Substitutions in a minibinder directed at immunity protein 53

The target was immunity protein 53 of a bacterial polymorphic toxin system.

Target sequence: MTKFERNILAKEPIIWTGDLDDDCTARWAGLMLRSEWMDDNWWWWAVYDMQKGETTIDDSNEYDNSFIGGEAARTKAEEVAKKYIEIILHTDEV

Starting binder sequence: NERERIKELFKEALIEEGFPELAEKFFQKNIFAIFRSWAEKNGYIGIDGKMKPTSKPSSGVSDETINKLYKKQRELKKLLKERLKELQ

Computed backbone of the complex, before any changes:
């Protein structure tokens, strides 16, 4: 996927599919965003670059205080995804 | 409380199957989330959460052991969720 194609796709909204009460996924701008219920107010989330061999960009286990609900976990994953894409769009590399 | 007992049961399963180092991370993080990330990073499950076949000569951990632990994790998470609904 070219930088130009990523830029076009990044203008689309992030749409989550699956079960928003248990296990859900979003595919956006060549990324995959994941979130899973682990406990009451303790959702796991992760962001992967599907164009770079499913490389993990970030996940909730890298932070000490990941005690968040499902909507907050999805919002955090979206923030990570958007920051990553901004970095890609402003670099000369792939 | 019962919530903590359920997570302790998974910690005990990890110890029994030979992963005490994962069980020791329970205090800092959610043990279900720790296992999920560990299993993915070691190639036992995909990013979609599904079991992957592993090369049996390349590790000391069998597919049977990992499948047993992952099944246990899902069962205990389901039990925890059911108990939380009963308290509502």
């Amino acid at each position: 996927m070219t930088k130009f194609e990523r830029n076009i796709l990044a203008k689309e909204p992030i749409i989550w599919t699956g079960d928003l009460d248990d296990d859900c996924t979003a595919r956006w701008a060549g990324l995959m965003l994941r979130s899973e219920w682990m406990d009451d107010n303790w959702w796991w989330w992760a962001v992967y670059d599907m164009q770079k061999g499913e490389t993990t960009i970030d996940d909730s286990n890298e932070y000490d205080n990941s005690f968040i609900g499902g909507e907050a976990a999805r919002t955090k994953a979206e923030e990570v995804a958007k920051k990553y894409i901004e970095i890609i769009l402003h670099t000369d590399e792939v | 409380n019962e919530r903590e007992r359920i997570k302790e049961l998974f910690k005990e399963a990890l110890i029994e199957e030979g992963f005490p180092e994962l069980a020791e991370k329970f205090f800092q993080k959610n043990i279900f989330a720790i296992f999920r990330s560990w299993a993915e990073k070691n190639g036992y499950i995909g990013i979609d959460g599904k079991m992957k076949p592993t090369s049996k000569p390349s590790s000391g951990v069998s597919d049977e052991t990992i499948n047993k632990l992952y099944k246990k994790q899902r069962e205990l998470k389901k039990l925890l969720k059911e108990r939380l609904k009963e308290l509502q």

All structures and effects described here were computed rather than measured, and may not reflect real binding.

(1) E40L replaced Glu40 in binder helix 3, which packed against and hydrogen-bonded to target Tyr48. The mutant was predicted to associate less readily than the parent sequence, at this stage the starting binder, and was dropped. Leucine still lay against Tyr48 but could not form the hydrogen bond, suggesting that a purely nonpolar side chain suited this site poorly.

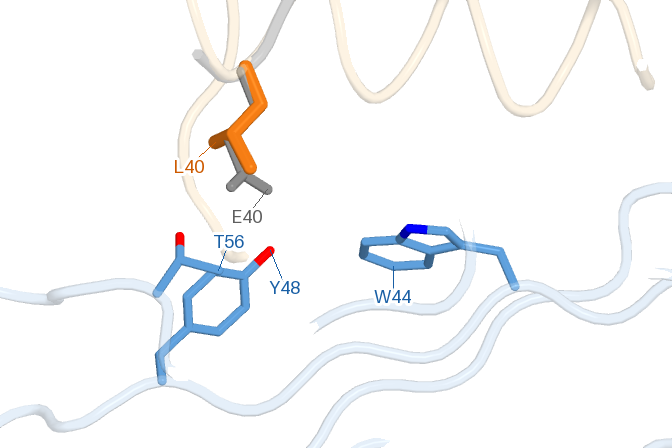
E40L beside target Trp44, Tyr48 and Thr56, with the old side chain in gray, the new one in orange and target residues in blue. Each close-up shows one of several predicted models, with close polar atoms joined by dashes; the discussion ignores those that don't recur across predictions.

(2) R36M altered Arg36 in binder helix 3, which formed a salt bridge with target Glu36 and rested on Met38 and Trp44, close to the like-charged Arg34. In the model, the substitution left the binder much worse at binding. No reliable placement on the target emerged. Methionine offered a long chain for packing but no charge, pointing to a need for the salt bridge.

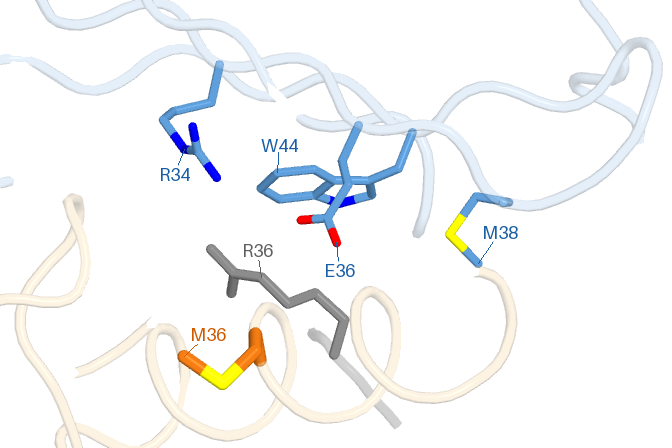
R36M with target Arg34, Glu36, Met38 and Trp44.

(3) K29E reversed the charge of binder loop residue Lys29, which hydrogen-bonded to the backbone of target Asn61. The predicted hold on the target stayed about as it was, and the parent sequence was retained. Glu29 only grazed target Trp42 and Asn61, so the lost hydrogen bond had probably contributed little.

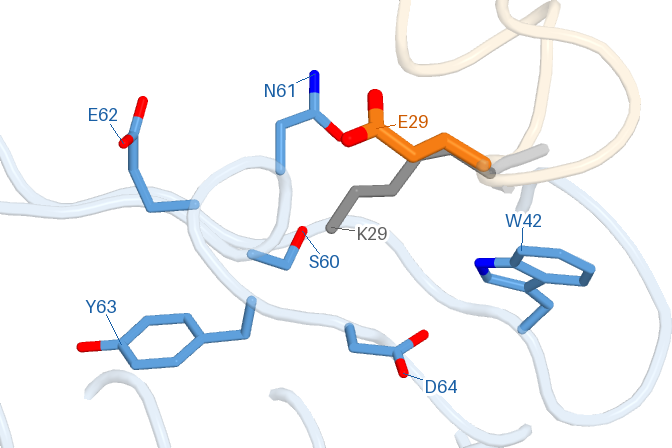
K29E near target Trp42 and the segment from Ser60 to Asp64.

(4) K77E changed Lys77 in binder helix 4, which paired with target Glu36, hydrogen-bonded to the Trp37 backbone and packed against Trp37 and Met38. The computed effect on binding was strongly detrimental. The complex could no longer be modelled with confidence. A carboxylate could replace neither polar interaction and would probably be repelled by target Glu36.

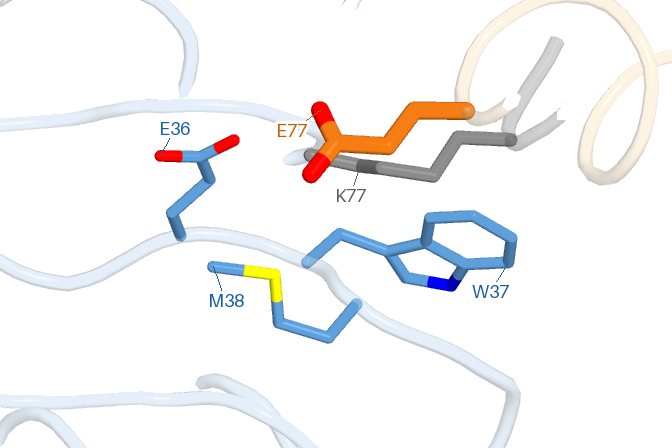
K77E with target Glu36, Trp37 and Met38.

(5) R36Y put an aromatic ring in place of binder Arg36, the partner of target Glu36, Met38 and Trp44. The variant showed greatly reduced predicted binding, and its position on the target was uncertain. Tyrosine could in principle stack with tryptophan and donate a hydrogen bond, but it lacked the positive charge that this site appeared to need.

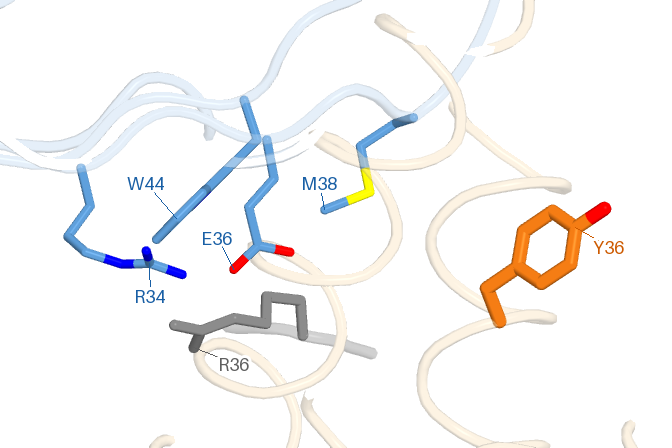
R36Y laid onto the earlier design's pose, with target Arg34, Glu36, Met38 and Trp44.

(6) I47P replaced binder loop residue Ile47, which contacted target Met32, Tyr48, Met50 and Glu54 and made a backbone hydrogen bond to Arg34. The mutant was predicted to associate more readily and became the parent sequence. Proline kept these contacts except the one with Met32. Elsewhere, binder Ser37 gained a hydrogen bond to target Trp44 and binder Lys52 a salt bridge with Glu54, while binder Glu40 lost its hydrogen bond to Tyr48. The ring may have stiffened the loop in a suitable shape while preserving a nonpolar surface.

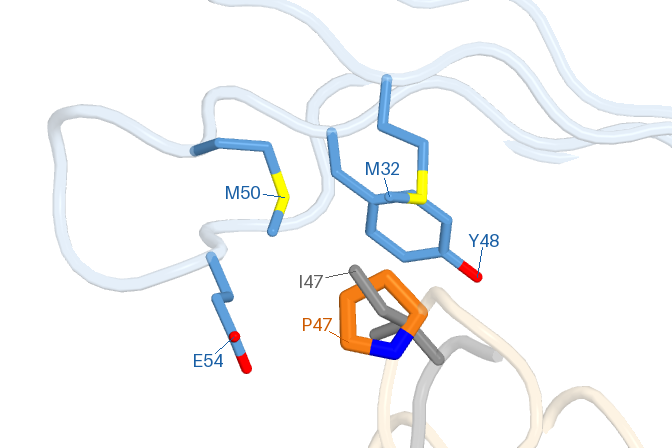
I47P with target Met32, Tyr48, Met50 and Glu54.

(7) P47R exchanged the new binder proline, which lay against target Tyr48, Met50 and Glu54, for arginine. In the model, this made the binder far worse at binding. Arg47 nevertheless kept the packing and the backbone bond to target Arg34, and added a hydrogen bond to the Glu54 backbone. The contacts did not explain the loss; a more flexible loop or a charge on a largely nonpolar patch may have been responsible.

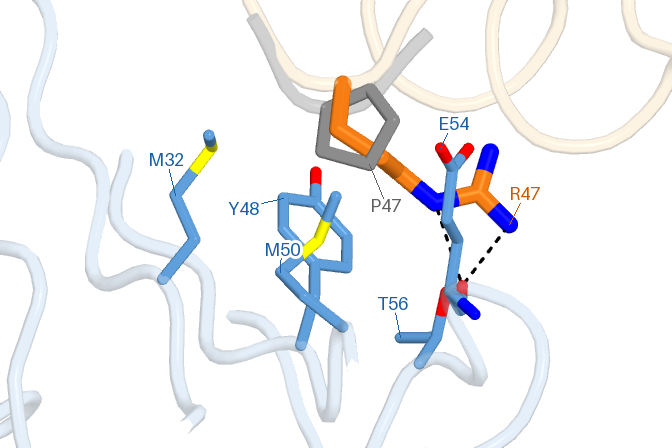
P47R with target Met32, Tyr48, Met50, Glu54 and Thr56.

(8) L84F enlarged Leu84 in binder helix 4, which packed against target Trp37. The predicted hold was looser than that of the parent sequence. Phe84 made no consistent contact with the target, perhaps because its larger, rigid ring could not settle where leucine had fitted.

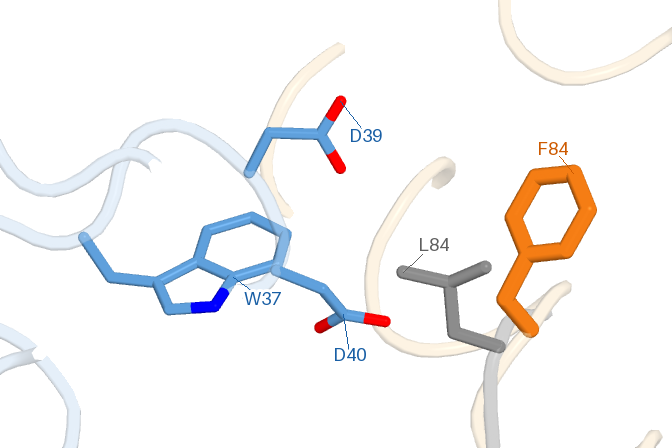
L84F near target Trp37, Asp39 and Asp40.

(9) K7R modified Lys7 in binder helix 1, which formed a salt bridge with target Asp39. The computed effect on binding was essentially neutral, and the substitution was not carried forward. Arginine kept the salt bridge, while binder Arg3 lost contact with Asp39 and binder Asn30 gained a hydrogen bond to it. Either basic residue seemed adequate at position 7.

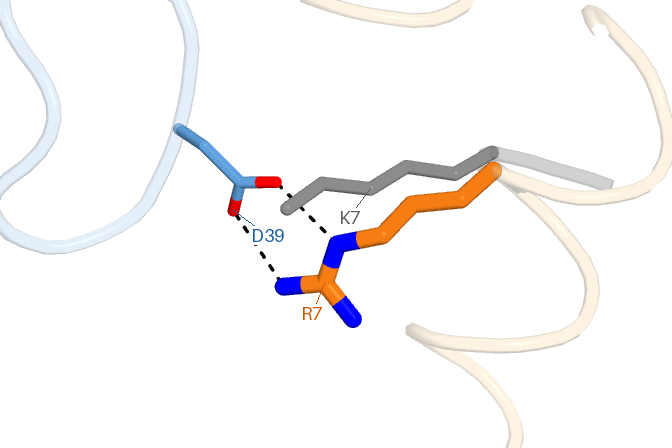
K7R with target Asp39.

(10) P47E introduced an acid at binder Pro47, which contacted target Arg34, Tyr48, Met50 and Glu54. The variant showed sharply reduced predicted binding, with no dependable arrangement of the complex. Repulsion from target Glu54 was possible, but the similar result with arginine suggested a broader preference for a compact, nonpolar residue.

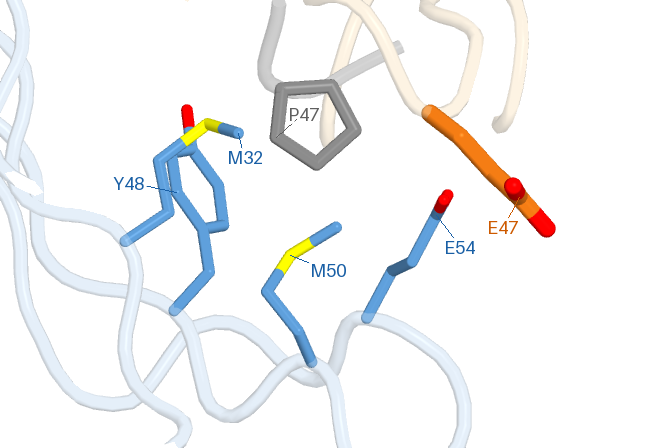
P47E laid onto the earlier design's pose, with target Met32, Tyr48, Met50 and Glu54.

(11) P47Q placed an uncharged amide at the same binder position, where proline packed against target Tyr48, Met50 and Glu54. The mutant was predicted to associate far less readily than the parent sequence, and its binding mode was unresolved. Charge alone therefore seemed not to explain the results here: arginine, glutamate and glutamine were all long, flexible and polar, unlike proline and isoleucine.

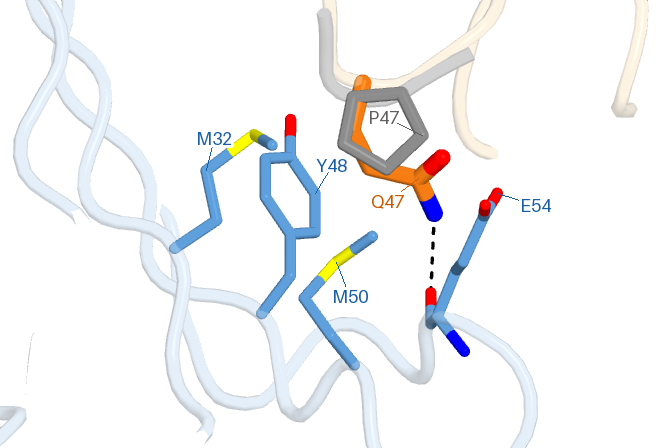
P47Q with target Met32, Tyr48, Met50 and Glu54.

(12) R36L gave the binder a branched hydrocarbon in place of Arg36, which bridged to target Glu36 and lay over Met38 and Trp44. The modelled binder became much worse at binding and could not be placed reliably. Together with methionine and tyrosine, leucine suggested that packing could not compensate for the loss of arginine's charge and reach.

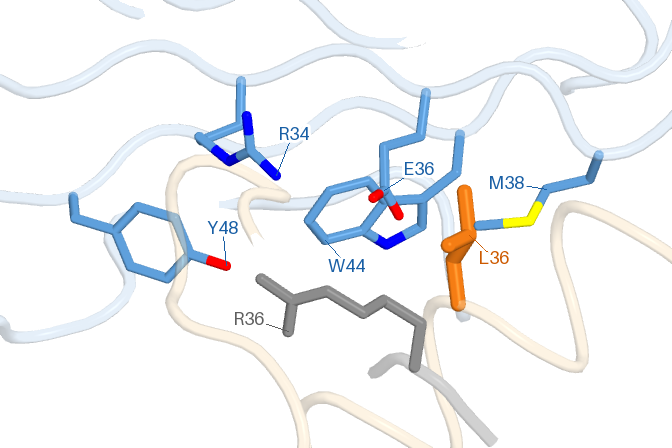
R36L laid onto the earlier design's pose, with target Arg34, Glu36, Met38, Trp44 and Tyr48.

(13) K77L removed the charge of binder Lys77, which in the current parent sequence engaged target Glu36, the Trp37 backbone and Met38. The predicted hold became far looser. Leu77 packed against Trp37 and Met38 but made neither the salt bridge nor the hydrogen bond. As with glutamate, loss of the lysine amino group was the likely cause, this time without any added repulsion.

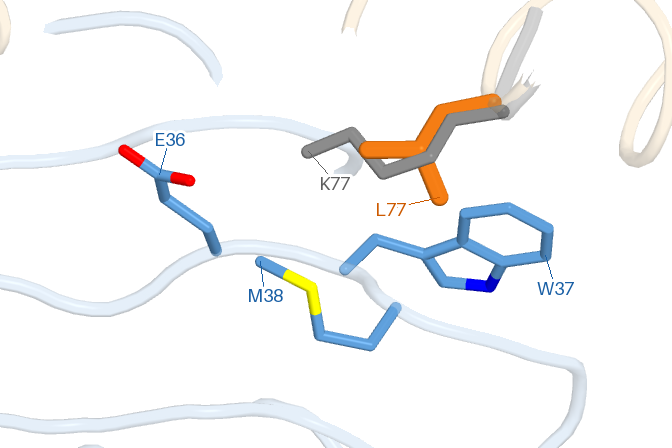
K77L with target Glu36, Trp37 and Met38.

(14) S37E replaced Ser37 in binder helix 3, which hydrogen-bonded to target Trp44 and touched Asn61. The computed effect on binding was detrimental. Glu37 hydrogen-bonded to Asn61 but lost the bond to Trp44 and sat near the target's acidic Asp59 and Glu62. Binder Lys41 also lost its salt bridge with Asp59. Added bulk and negative charge probably disturbed this acidic patch.

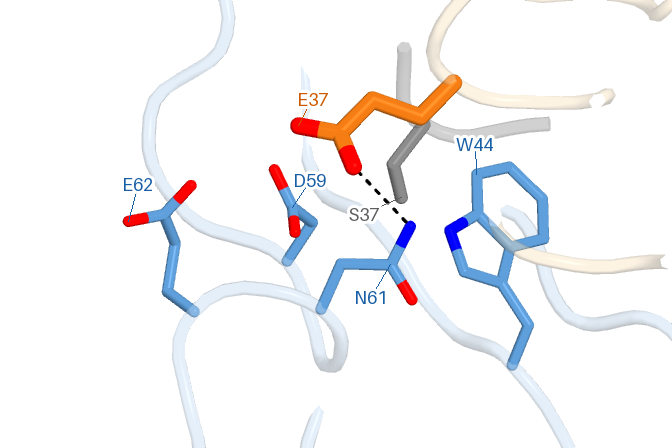
S37E with target Trp44, Asp59, Asn61 and Glu62.

(15) K81E reversed the charge of Lys81 in binder helix 4, which paired with target Asp22, hydrogen-bonded to the Asp21 backbone and rested on Trp37. The variant showed greatly reduced predicted binding. Glu81 still contacted Trp37, but both polar interactions were gone and its carboxylate lay near Asp22, so attraction had probably given way to repulsion.

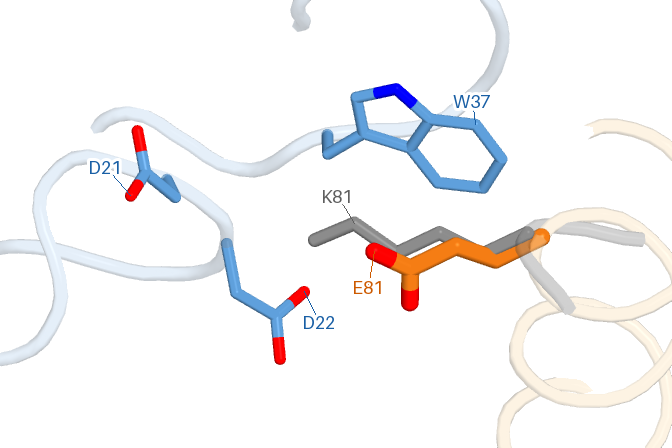
K81E with target Asp21, Asp22 and Trp37.

(16) E40T shortened binder Glu40, which by now packed against target Tyr48 without a hydrogen bond. The mutant was predicted to associate more readily and became the parent sequence, retaining Pro47. Thr40 kept the Tyr48 contact, and binder Asp48 gained a contact with target Met32. Threonine may have fitted better by being small and uncharged yet still polar, unlike leucine, although leucine had been tested before I47P.

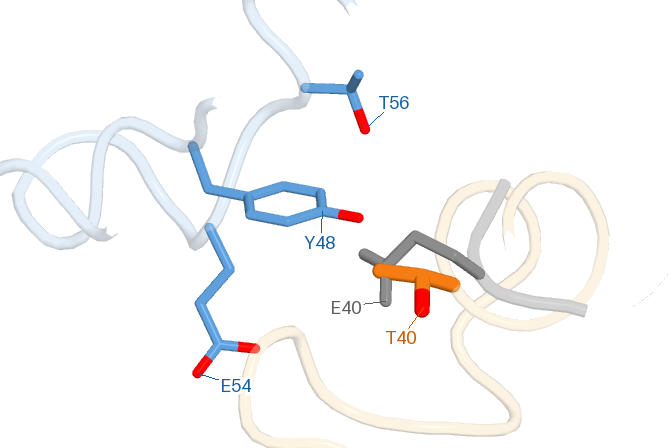
E40T with target Tyr48, Glu54 and Thr56.

(17) F26Y added a hydroxyl group to binder loop residue Phe26, which had no persistent contact with the target. In the model, the binder became better at binding, and the substitution joined I47P and E40T in the parent sequence. Tyr26 likewise made no lasting target contact, so the interface offered no explanation. An effect on the binder's own conformation was possible.

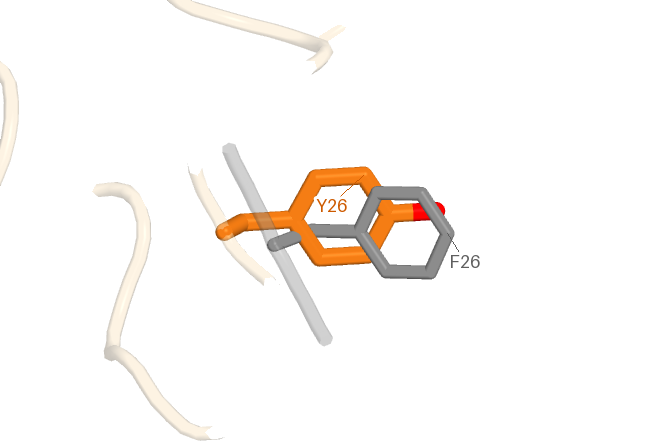
F26Y, with no target residue close enough to be drawn.

(18) K29Q neutralized binder Lys29, which now hydrogen-bonded to the backbone at target Asn61 and Tyr63. The predicted hold remained about the same, and lysine was kept. Gln29 preserved these bonds and also packed against Asn61. Taken with K29E, this suggested that charge mattered little at this position.

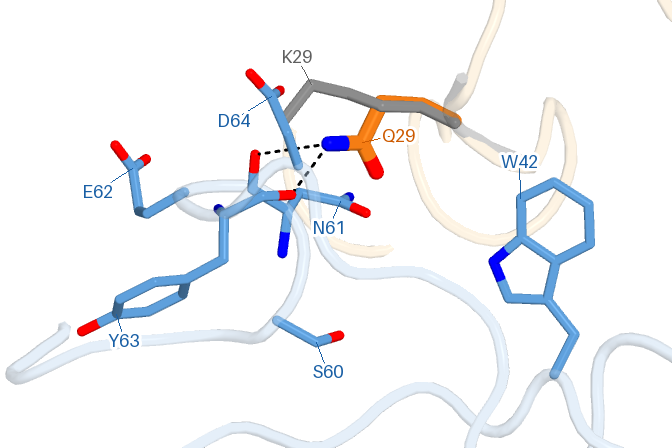
K29Q near target Trp42 and the segment from Ser60 to Asp64.

The best design overall was mutant 17, which combined F26Y, E40T and I47P. It was predicted to bind far better than the starting binder, and its interface was modelled with confidence.

Final binder sequence: NERERIKELFKEALIEEGFPELAEKYFQKNIFAIFRSWATKNGYIGPDGKMKPTSKPSSGVSDETINKLYKKQRELKKLLKERLKELQ

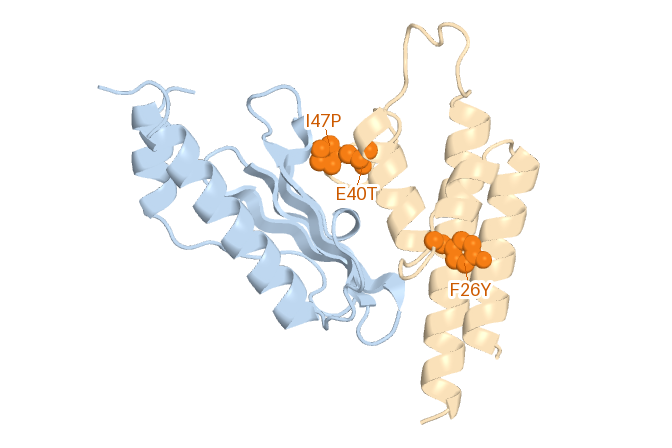
The final complex, with the target in pale blue, the binder in pale orange and the side chains that differ from the start as orange spheres.

Overall, the predictions favored a binder that met the target's acidic residues with long, basic side chains able to pack against its exposed tryptophans and Met38. Binder Arg36 and Lys77, both paired with target Glu36, and binder Lys81, paired with Asp22, appeared to carry the interface, since every replacement tried was strongly unfavorable. Binder position 7 accepted lysine or arginine opposite Asp39. Binder Arg3 and Lys41 made further salt bridges but were not varied.

Around target Tyr48 and Met50, the predictions favored compact side chains, with proline at binder position 47 and threonine at 40. Serine was preferred to glutamate at binder position 37, and leucine to phenylalanine at 84. Tyrosine at 26 helped for reasons that remained unclear, and position 29 was tolerant. The changes to avoid, according to the model, were uncharged residues at binder positions 36 and 77, acids at 37, 77 and 81, leucine at 40, and long polar side chains at 47.